Mutations of a nanobody designed against a Hyphomicrobiales antibiotic biosynthesis monooxygenase

The starting design was a nanobody that lay across a helical stretch of the monooxygenase and paired its CDR3 loop with the neighbouring strand. Structures and changes in binding were predicted throughout, never measured. Residues are numbered sequentially along each chain, not by an antibody scheme.

Target: MTARRDGYAVIVTFAVEPAYREAFRHAILGNASASRTLEPGCSVFDVCESEDGSEVFLYEIYDSEAAFREHLATDHFRRFDALVAPWVVDKRVKTYHRLVKD

Starting nanobody: DVQLVESGGGSVQAGGSLRLSCAASGRINSDAHFAWFRQAPGKEREFVVAIRRNVGITSYADSVKGRFTISVDNAKDTVYLQMNSLKPEDTAVYYCAALVWTSGGIRQTRYWGLGTQVTVSS

The two are predicted to dock like this:
Amino acid sequence: MTARRDGYAVIVTFAVEPAYREAFRHAILGNASASRTLEPGCSVFDVCESEDGSEVFLYEIYDSEAAFREHLATDHFRRFDALVAPWVVDKRVKTYHRLVKD
Amino acid sequence: DVQLVESGGGSVQAGGSLRLSCAASGRINSDAHFAWFRQAPGKEREFVVAIRRNVGITSYADSVKGRFTISVDNAKDTVYLQMNSLKPEDTAVYYCAALVWTSGGIRQTRYWGLGTQVTVSS
Repeated sequence: MTARRDGYAVIVTFAVEPAYREAFRHAILGNASASRTLEPGCSVFDVCESEDGSEVFLYEIYDSEAAFREHLATDHFRRFDALVAPWVVDKRVKTYHRLVKD
Repeated sequence: DVQLVESGGGSVQAGGSLRLSCAASGRINSDAHFAWFRQAPGKEREFVVAIRRNVGITSYADSVKGRFTISVDNAKDTVYLQMNSLKPEDTAVYYCAALVWTSGGIRQTRYWGLGTQVTVSS
């Protein structure tokens, strides 16, 4: 069995300051919506949160690494990033090449 | 590792001005965000102002707009907070914070300074 790379997965986790959890939720859902509707290269942008909302998990799928780099250059991402930075305690980003069966 | 050292705090009468400095050391990349927070006695720590270092995008809490100005000396990795038209309500410990990319750009981590006291008397 052989496999090929098809899609670029981005996993993001945020630890969010307690006082700003509701504001962060609104901001990230807006960014998720904009990414899915305005970026042809973004096919998945799921937003999940921990039980108390202190941690937020993103599952994003892009057509390619280049499509992810274009996401980082968009106005909606740049505004989101600047808005939430004061509320973020920790952020982790991991990237993967999605595998599919030939 | 990042360290932040604040200075410039003190006592001033209402209407006065103070300038806070935050010297950052360690591995600080060009994508860092810097911020000032403050905590008054008996209150939770609150956001005051932030700047994305090389892009220059700033954001201010409504309570300080028009009175406070953030700036960065990128060559010295030093953040400034100019505080004008100070009010007794501005009395707090002021903390510098930085959100910095680490682990080869995989992680953003927030670092805090130890704080500097600002006291505004009426």

Binder residues Ile106, Gln108 and Arg110 formed backbone hydrogen bonds with target Val93, Lys91 and Val89, respectively. Binder Phe37, Phe47 and Ala50 surrounded target Pro86, while binder His33 and Leu99 rested on target Ala85. Each design was compared with its parent, the best design up to that point.

The first mutation was Arg107→Tyr in CDR3. The arginine formed a salt bridge with target Asp90, although it also lay against the like-charged target Arg92. The modelled interaction became weaker, and the parent was kept. No reliable pose emerged, suggesting that the salt bridge was worth more than any relief from repulsion.

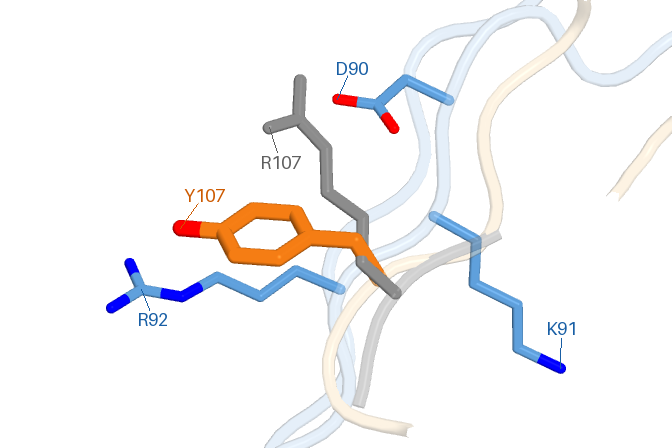
Arg107→Tyr beside target Asp90, Lys91 and Arg92, with the old side chain in gray, the new one in orange and target residues in blue. These views use one predicted model apiece and draw its polar contacts as dashes; a bond that most other predictions lack is treated as absent in the text.

Val55→Leu + Thr109→Arg changed a CDR2 valine with no stable target contact and a CDR3 threonine that grazed target Val89 and Asp90. The modelled interaction grew stronger, and this design became the parent. Leu55 reached target Arg78 and binder His33 now also leaned on target Asp81, while Arg109 stayed peripheral. Leucine's longer reach or added positive charge near Asp90 may have helped, but the two were not separated.

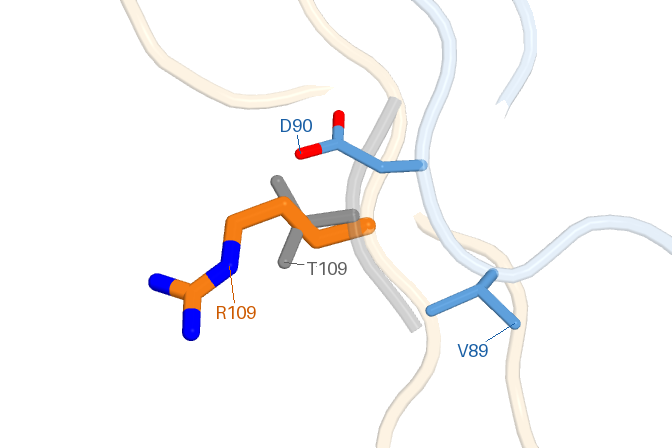
Thr109→Arg beside target Val89 and Asp90.

Trp101→Tyr altered the CDR3 ring that lay against target Lys91 and Val93. The result was a much weaker modelled interaction, and tryptophan stayed. The variant could not be placed with confidence; the smaller, more polar ring probably covered the valine and the lysine's hydrocarbon stem less well.

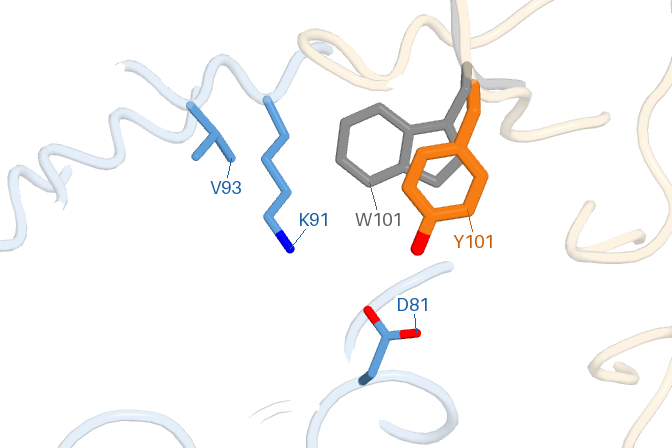
Trp101→Tyr with target Asp81, Lys91 and Val93.

Arg107→Leu + Arg109→Pro replaced the salt-bridge partner of target Asp90 and the arginine skirting target Val89 and Asp90. The modelled interaction weakened sharply, and both mutations were dropped. The pose was uncertain. Lost charge pairing could have been responsible, as could proline's restriction of a backbone that paired with the target strand.

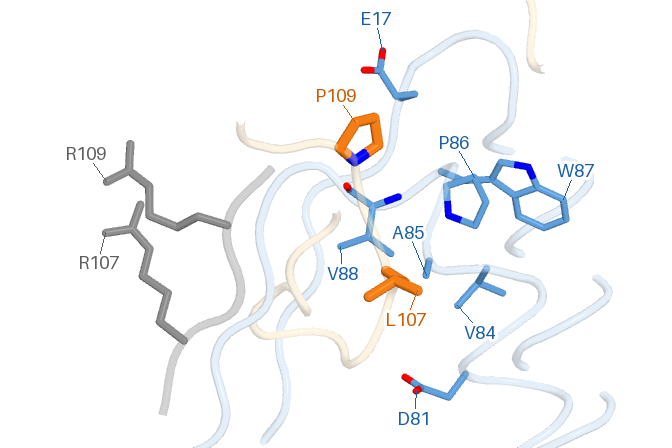
Arg107→Leu + Arg109→Pro overlaid on the parent's pose, with target residues including Glu17 and Val84 to Val88.

In Gln108→Asp, the original residue lay along target Lys91 and hydrogen-bonded to it backbone to backbone. The modelled interaction was far weaker, so glutamine was retained. No dependable pose was found. An acid might seem to suit a lysine, but aspartate is short, favours strands poorly and may have been repelled by target Asp90.

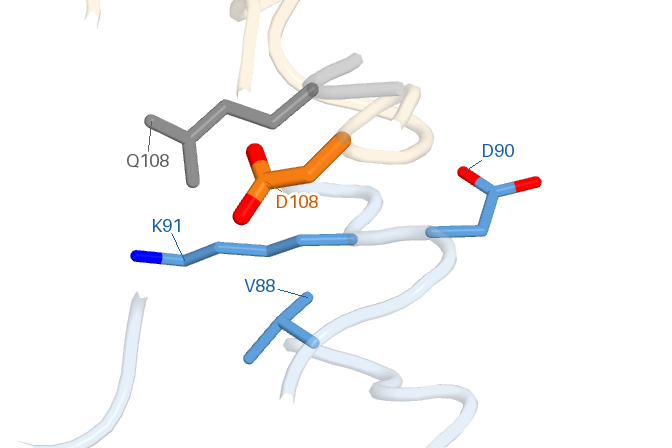
Gln108→Asp overlaid on the parent's pose, near target Val88, Asp90 and Lys91.

Ile106→Thr changed a residue that held target Val93 through its backbone alone. The modelled interaction strengthened, and the mutation was carried forward. The hydrogen bond persisted with nothing added, so contacts did not explain the gain. A small polar side chain may have suited a position with no hydrophobic partner.

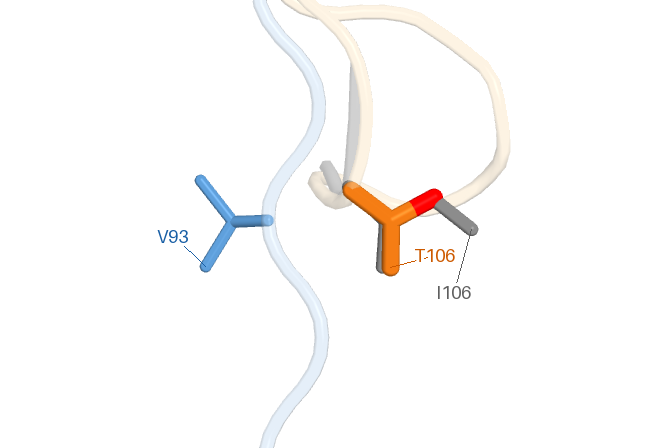
Ile106→Thr beside target Val93.

Leu55→Met + Ser59→Ala involved the CDR2 leucine on target Arg78 and a serine that brushed target Ala82. This gave a weaker modelled interaction and was not kept. Met55 still met Arg78, but Ala59 had no lasting contact. Either methionine's flexibility or the missing hydroxyl could have accounted for the loss.

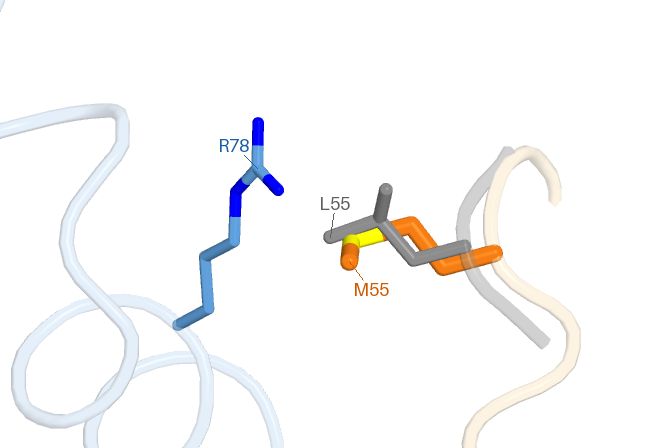
Leu55→Met beside target Arg78.

Thr102→Asp + Ser103→Ala changed two CDR3 residues with no persistent target contact. The modelled interaction became stronger, and both entered the parent. Neither new residue engaged the target, so contacts offered no explanation, although an effect on loop shape was possible.

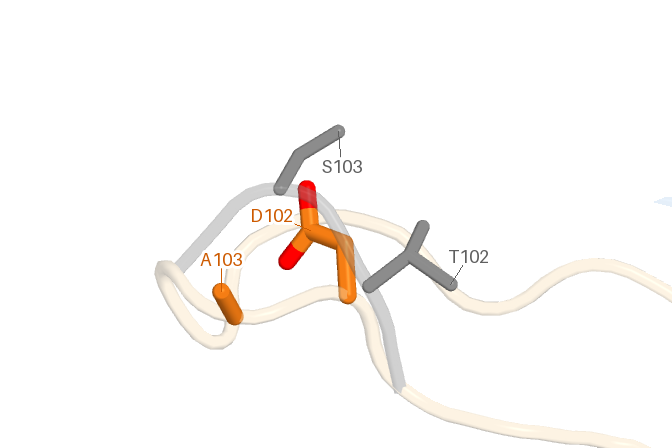
Thr102→Asp + Ser103→Ala, with no target residue near enough to be drawn.

Ile57→Phe + Arg110→Lys came next. The CDR2 isoleucine by now rested on target Arg78 and Ala82. The arginine formed a salt bridge with target Glu17, hydrogen-bonded to the backbones of target Pro86 and Val89, and lay against Glu17 and Val89. The modelled interaction was essentially unchanged, and the parent stood. Phe57 met the same partners, and Lys110 kept the salt bridge and hydrogen bonds. Both substitutions appeared tolerable, unless opposing effects cancelled.

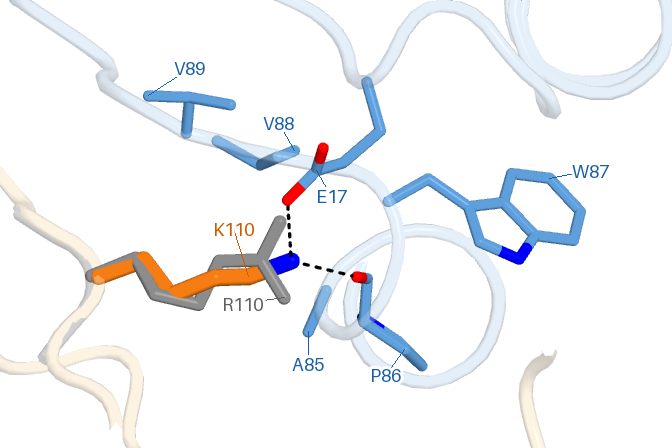
Arg110→Lys with target Glu17 and Ala85 to Val89.

Thr106→Leu + Arg107→Tyr changed the backbone partner of target Val93 and the arginine that paired with target Asp90 beside Arg92. A much weaker modelled interaction followed, and neither was adopted. Leu106 kept the backbone bond and Tyr107 lay against Asp90 and Arg92, but the salt bridge was gone. That loss probably contributed, as in the other replacements of Arg107, and a hydrophobic residue at 106 may have added to it.

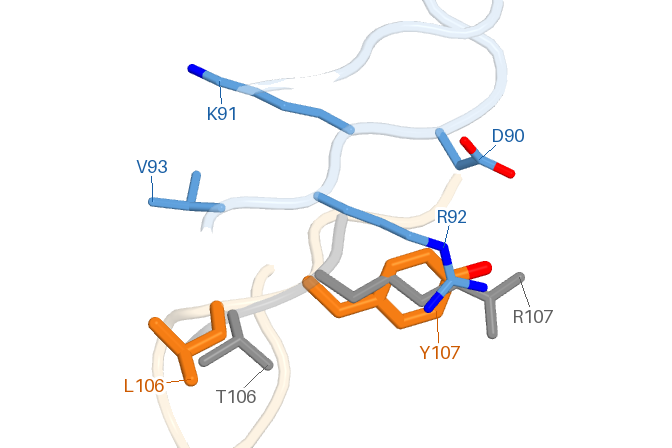
Thr106→Leu + Arg107→Tyr along target Asp90 to Val93.

Leu55→Gln + Gln108→Phe replaced the residues lying against target Arg78 and Lys91, respectively. The modelled interaction became far weaker, and the design was set aside. Gln55 only skimmed Arg78. Phe108 kept its backbone bond and spread onto target Ala85 and Val88, while binder Leu99 lost its hold on both. The ring seemed to displace an existing contact, although the cost could not be assigned to one mutation.

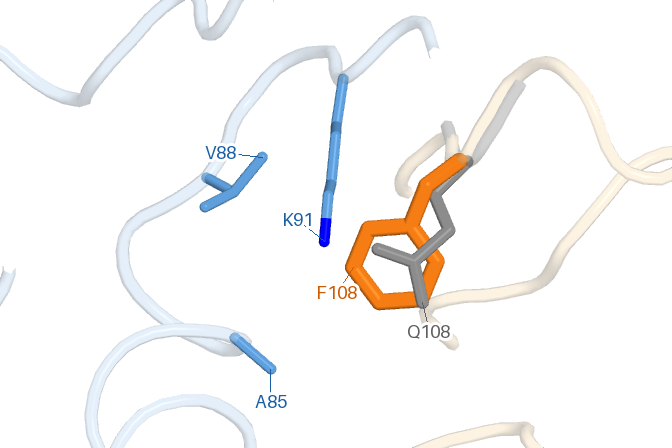
Gln108→Phe with target Ala85, Val88 and Lys91.

Ile57→Ala + Thr106→Glu altered the side chain covering target Arg78 and Ala82 and the residue bonded to target Val93. The modelled interaction weakened, leaving the parent in place. Glu106 preserved the backbone bond, but Ala57 no longer reached the target. Binder Leu55 also left Arg78, and binder Ala50 left target Pro86. Bulk at 57 may have supported the whole CDR2 face, though the glutamate could have shared the blame.

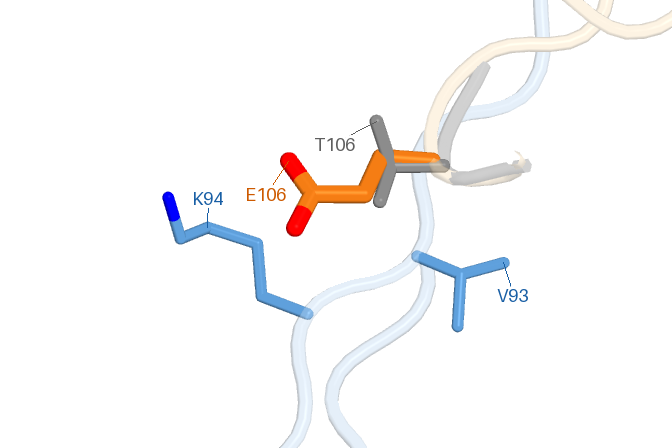
Thr106→Glu beside target Val93 and Lys94.

Ala50→Leu + Arg52→Pro changed the CDR2 alanine against target Pro86 and the arginine that formed a salt bridge with target Asp81. The modelled interaction was greatly weakened, and both were discarded. No trustworthy pose remained. Leucine may have crowded Pro86, and proline may have distorted CDR2.

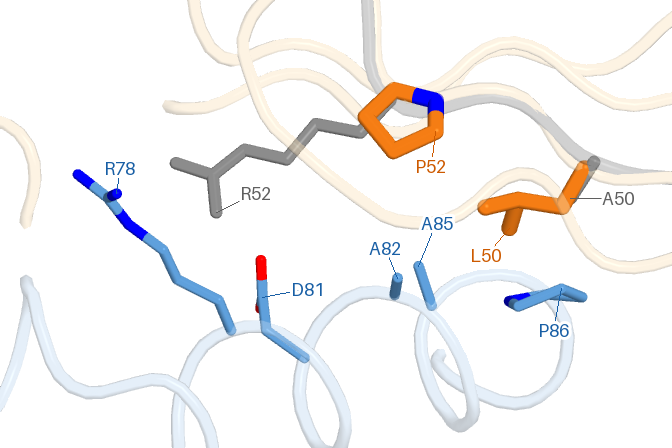
Ala50→Leu + Arg52→Pro overlaid on the parent's pose, with target Arg78, Asp81, Ala82, Ala85 and Pro86.

Arg110→Tyr replaced the residue linking target Glu17 with the backbones of target Pro86 and Val89. The modelled interaction turned much weaker, so arginine stayed. The binder had no well-defined placement. Given the earlier tolerance of lysine, this site probably needed a long, flexible, positive side chain.

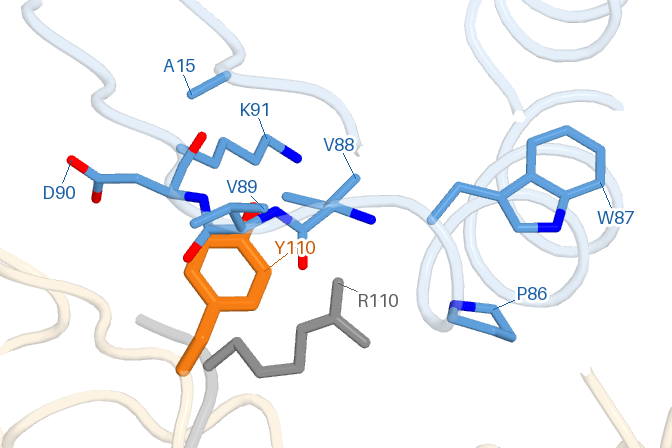
Arg110→Tyr overlaid on the parent's pose, with target Ala15 and Pro86 to Lys91.

Thr106→Ser trimmed a methyl group from the backbone partner of target Val93. The modelled interaction stayed about the same, and threonine was kept. The hydrogen bond survived, although binder Ala50 lost contact with target Pro86. Either small hydroxyl-bearing residue apparently served at 106.

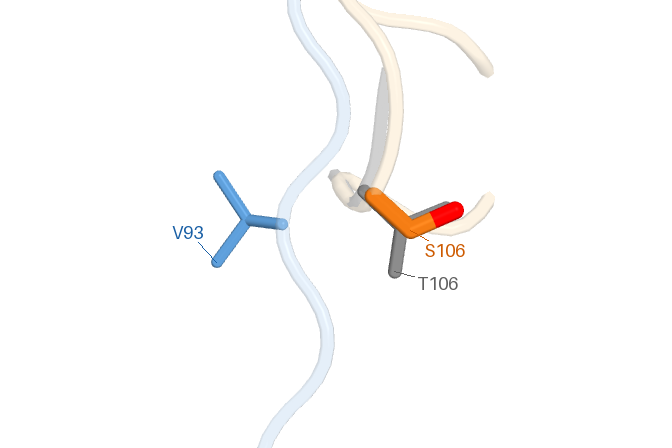
Thr106→Ser beside target Val93.

Ala50→Leu, made alone, enlarged the residue facing target Pro86. The modelled interaction got weaker, and alanine was retained. Leu50 touched target Ala85 as well as Pro86, but binder Phe47 lost its backbone hydrogen bond to target Tyr20, binder His33 stopped leaning on target Asp81, and binder Ile57 left target Ala82. The extra bulk probably wedged the surfaces apart.

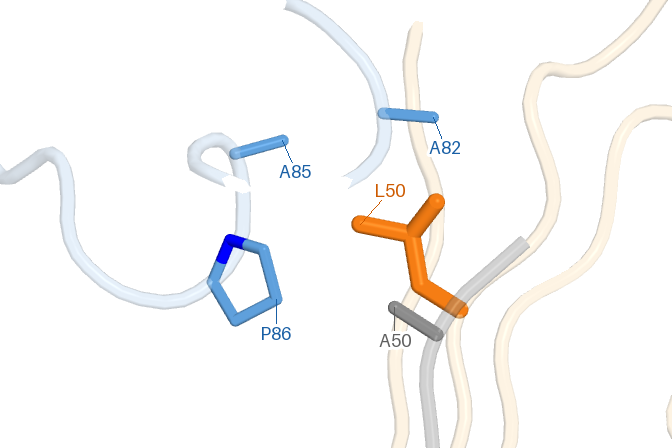
Ala50→Leu with target Ala82, Ala85 and Pro86.

Arg52→Lys + Arg53→Ala changed the salt-bridge partner of target Asp81 and a CDR2 neighbour with no stable target contact. The modelled interaction grew stronger, and both mutations were kept. Lys52 only grazed target Asp81 and Ala82, and Ala53 stayed clear, so contacts did not explain the gain. The salt bridge appeared dispensable in this pair, and less positive charge near target Arg78 may have helped.

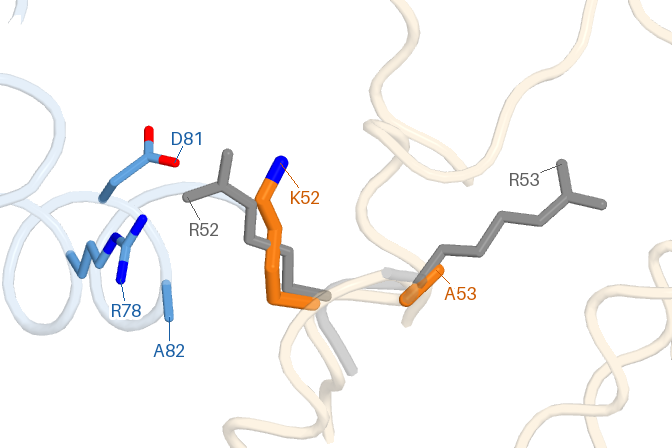
Arg52→Lys + Arg53→Ala with target Arg78, Asp81 and Ala82.

This was the best design overall, carrying Arg52→Lys + Arg53→Ala + Val55→Leu + Thr102→Asp + Ser103→Ala + Ile106→Thr + Thr109→Arg. Its interface was confidently predicted, and its modelled interaction was far stronger than that of the starting design.

Final nanobody: DVQLVESGGGSVQAGGSLRLSCAASGRINSDAHFAWFRQAPGKEREFVVAIKANLGITSYADSVKGRFTISVDNAKDTVYLQMNSLKPEDTAVYYCAALVWDAGGTRQRRYWGLGTQVTVSS

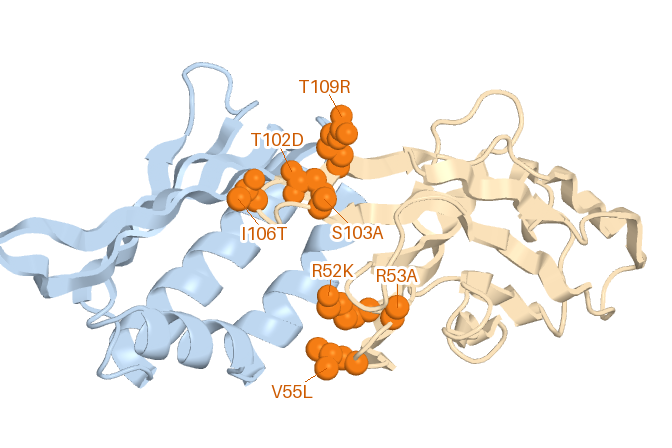
The final complex, with the target in pale blue, the binder in pale orange and side chains that differ from the start as orange spheres.

The predictions favoured a CDR3 that paired through binder positions 106, 108 and 110 with target Val93, Lys91 and Val89. Along it, they preferred threonine or serine at 106, arginine at 107 for target Asp90, glutamine at 108, and arginine or perhaps lysine at 110 for target Glu17. Tryptophan at 101 was favoured over tyrosine for covering target Lys91 and Val93.

On the helical side, the predictions favoured a small alanine at binder position 50, beside the unvaried Phe37 and Phe47 around target Pro86, with His33 on target Asp81 and Leu99 on target Ala85 and Val88. Leucine at 55 and a bulky hydrophobic residue at 57 appeared to suit target Arg78 and Ala82, though both were tested only in paired mutations. The predictions argued against removing the charge at 107 or 110, placing aspartate at 108, and adding bulk at 50 or 108 that displaced neighbouring contacts. Designs with proline at 52 or 109 also fared poorly, although neither proline was tested alone.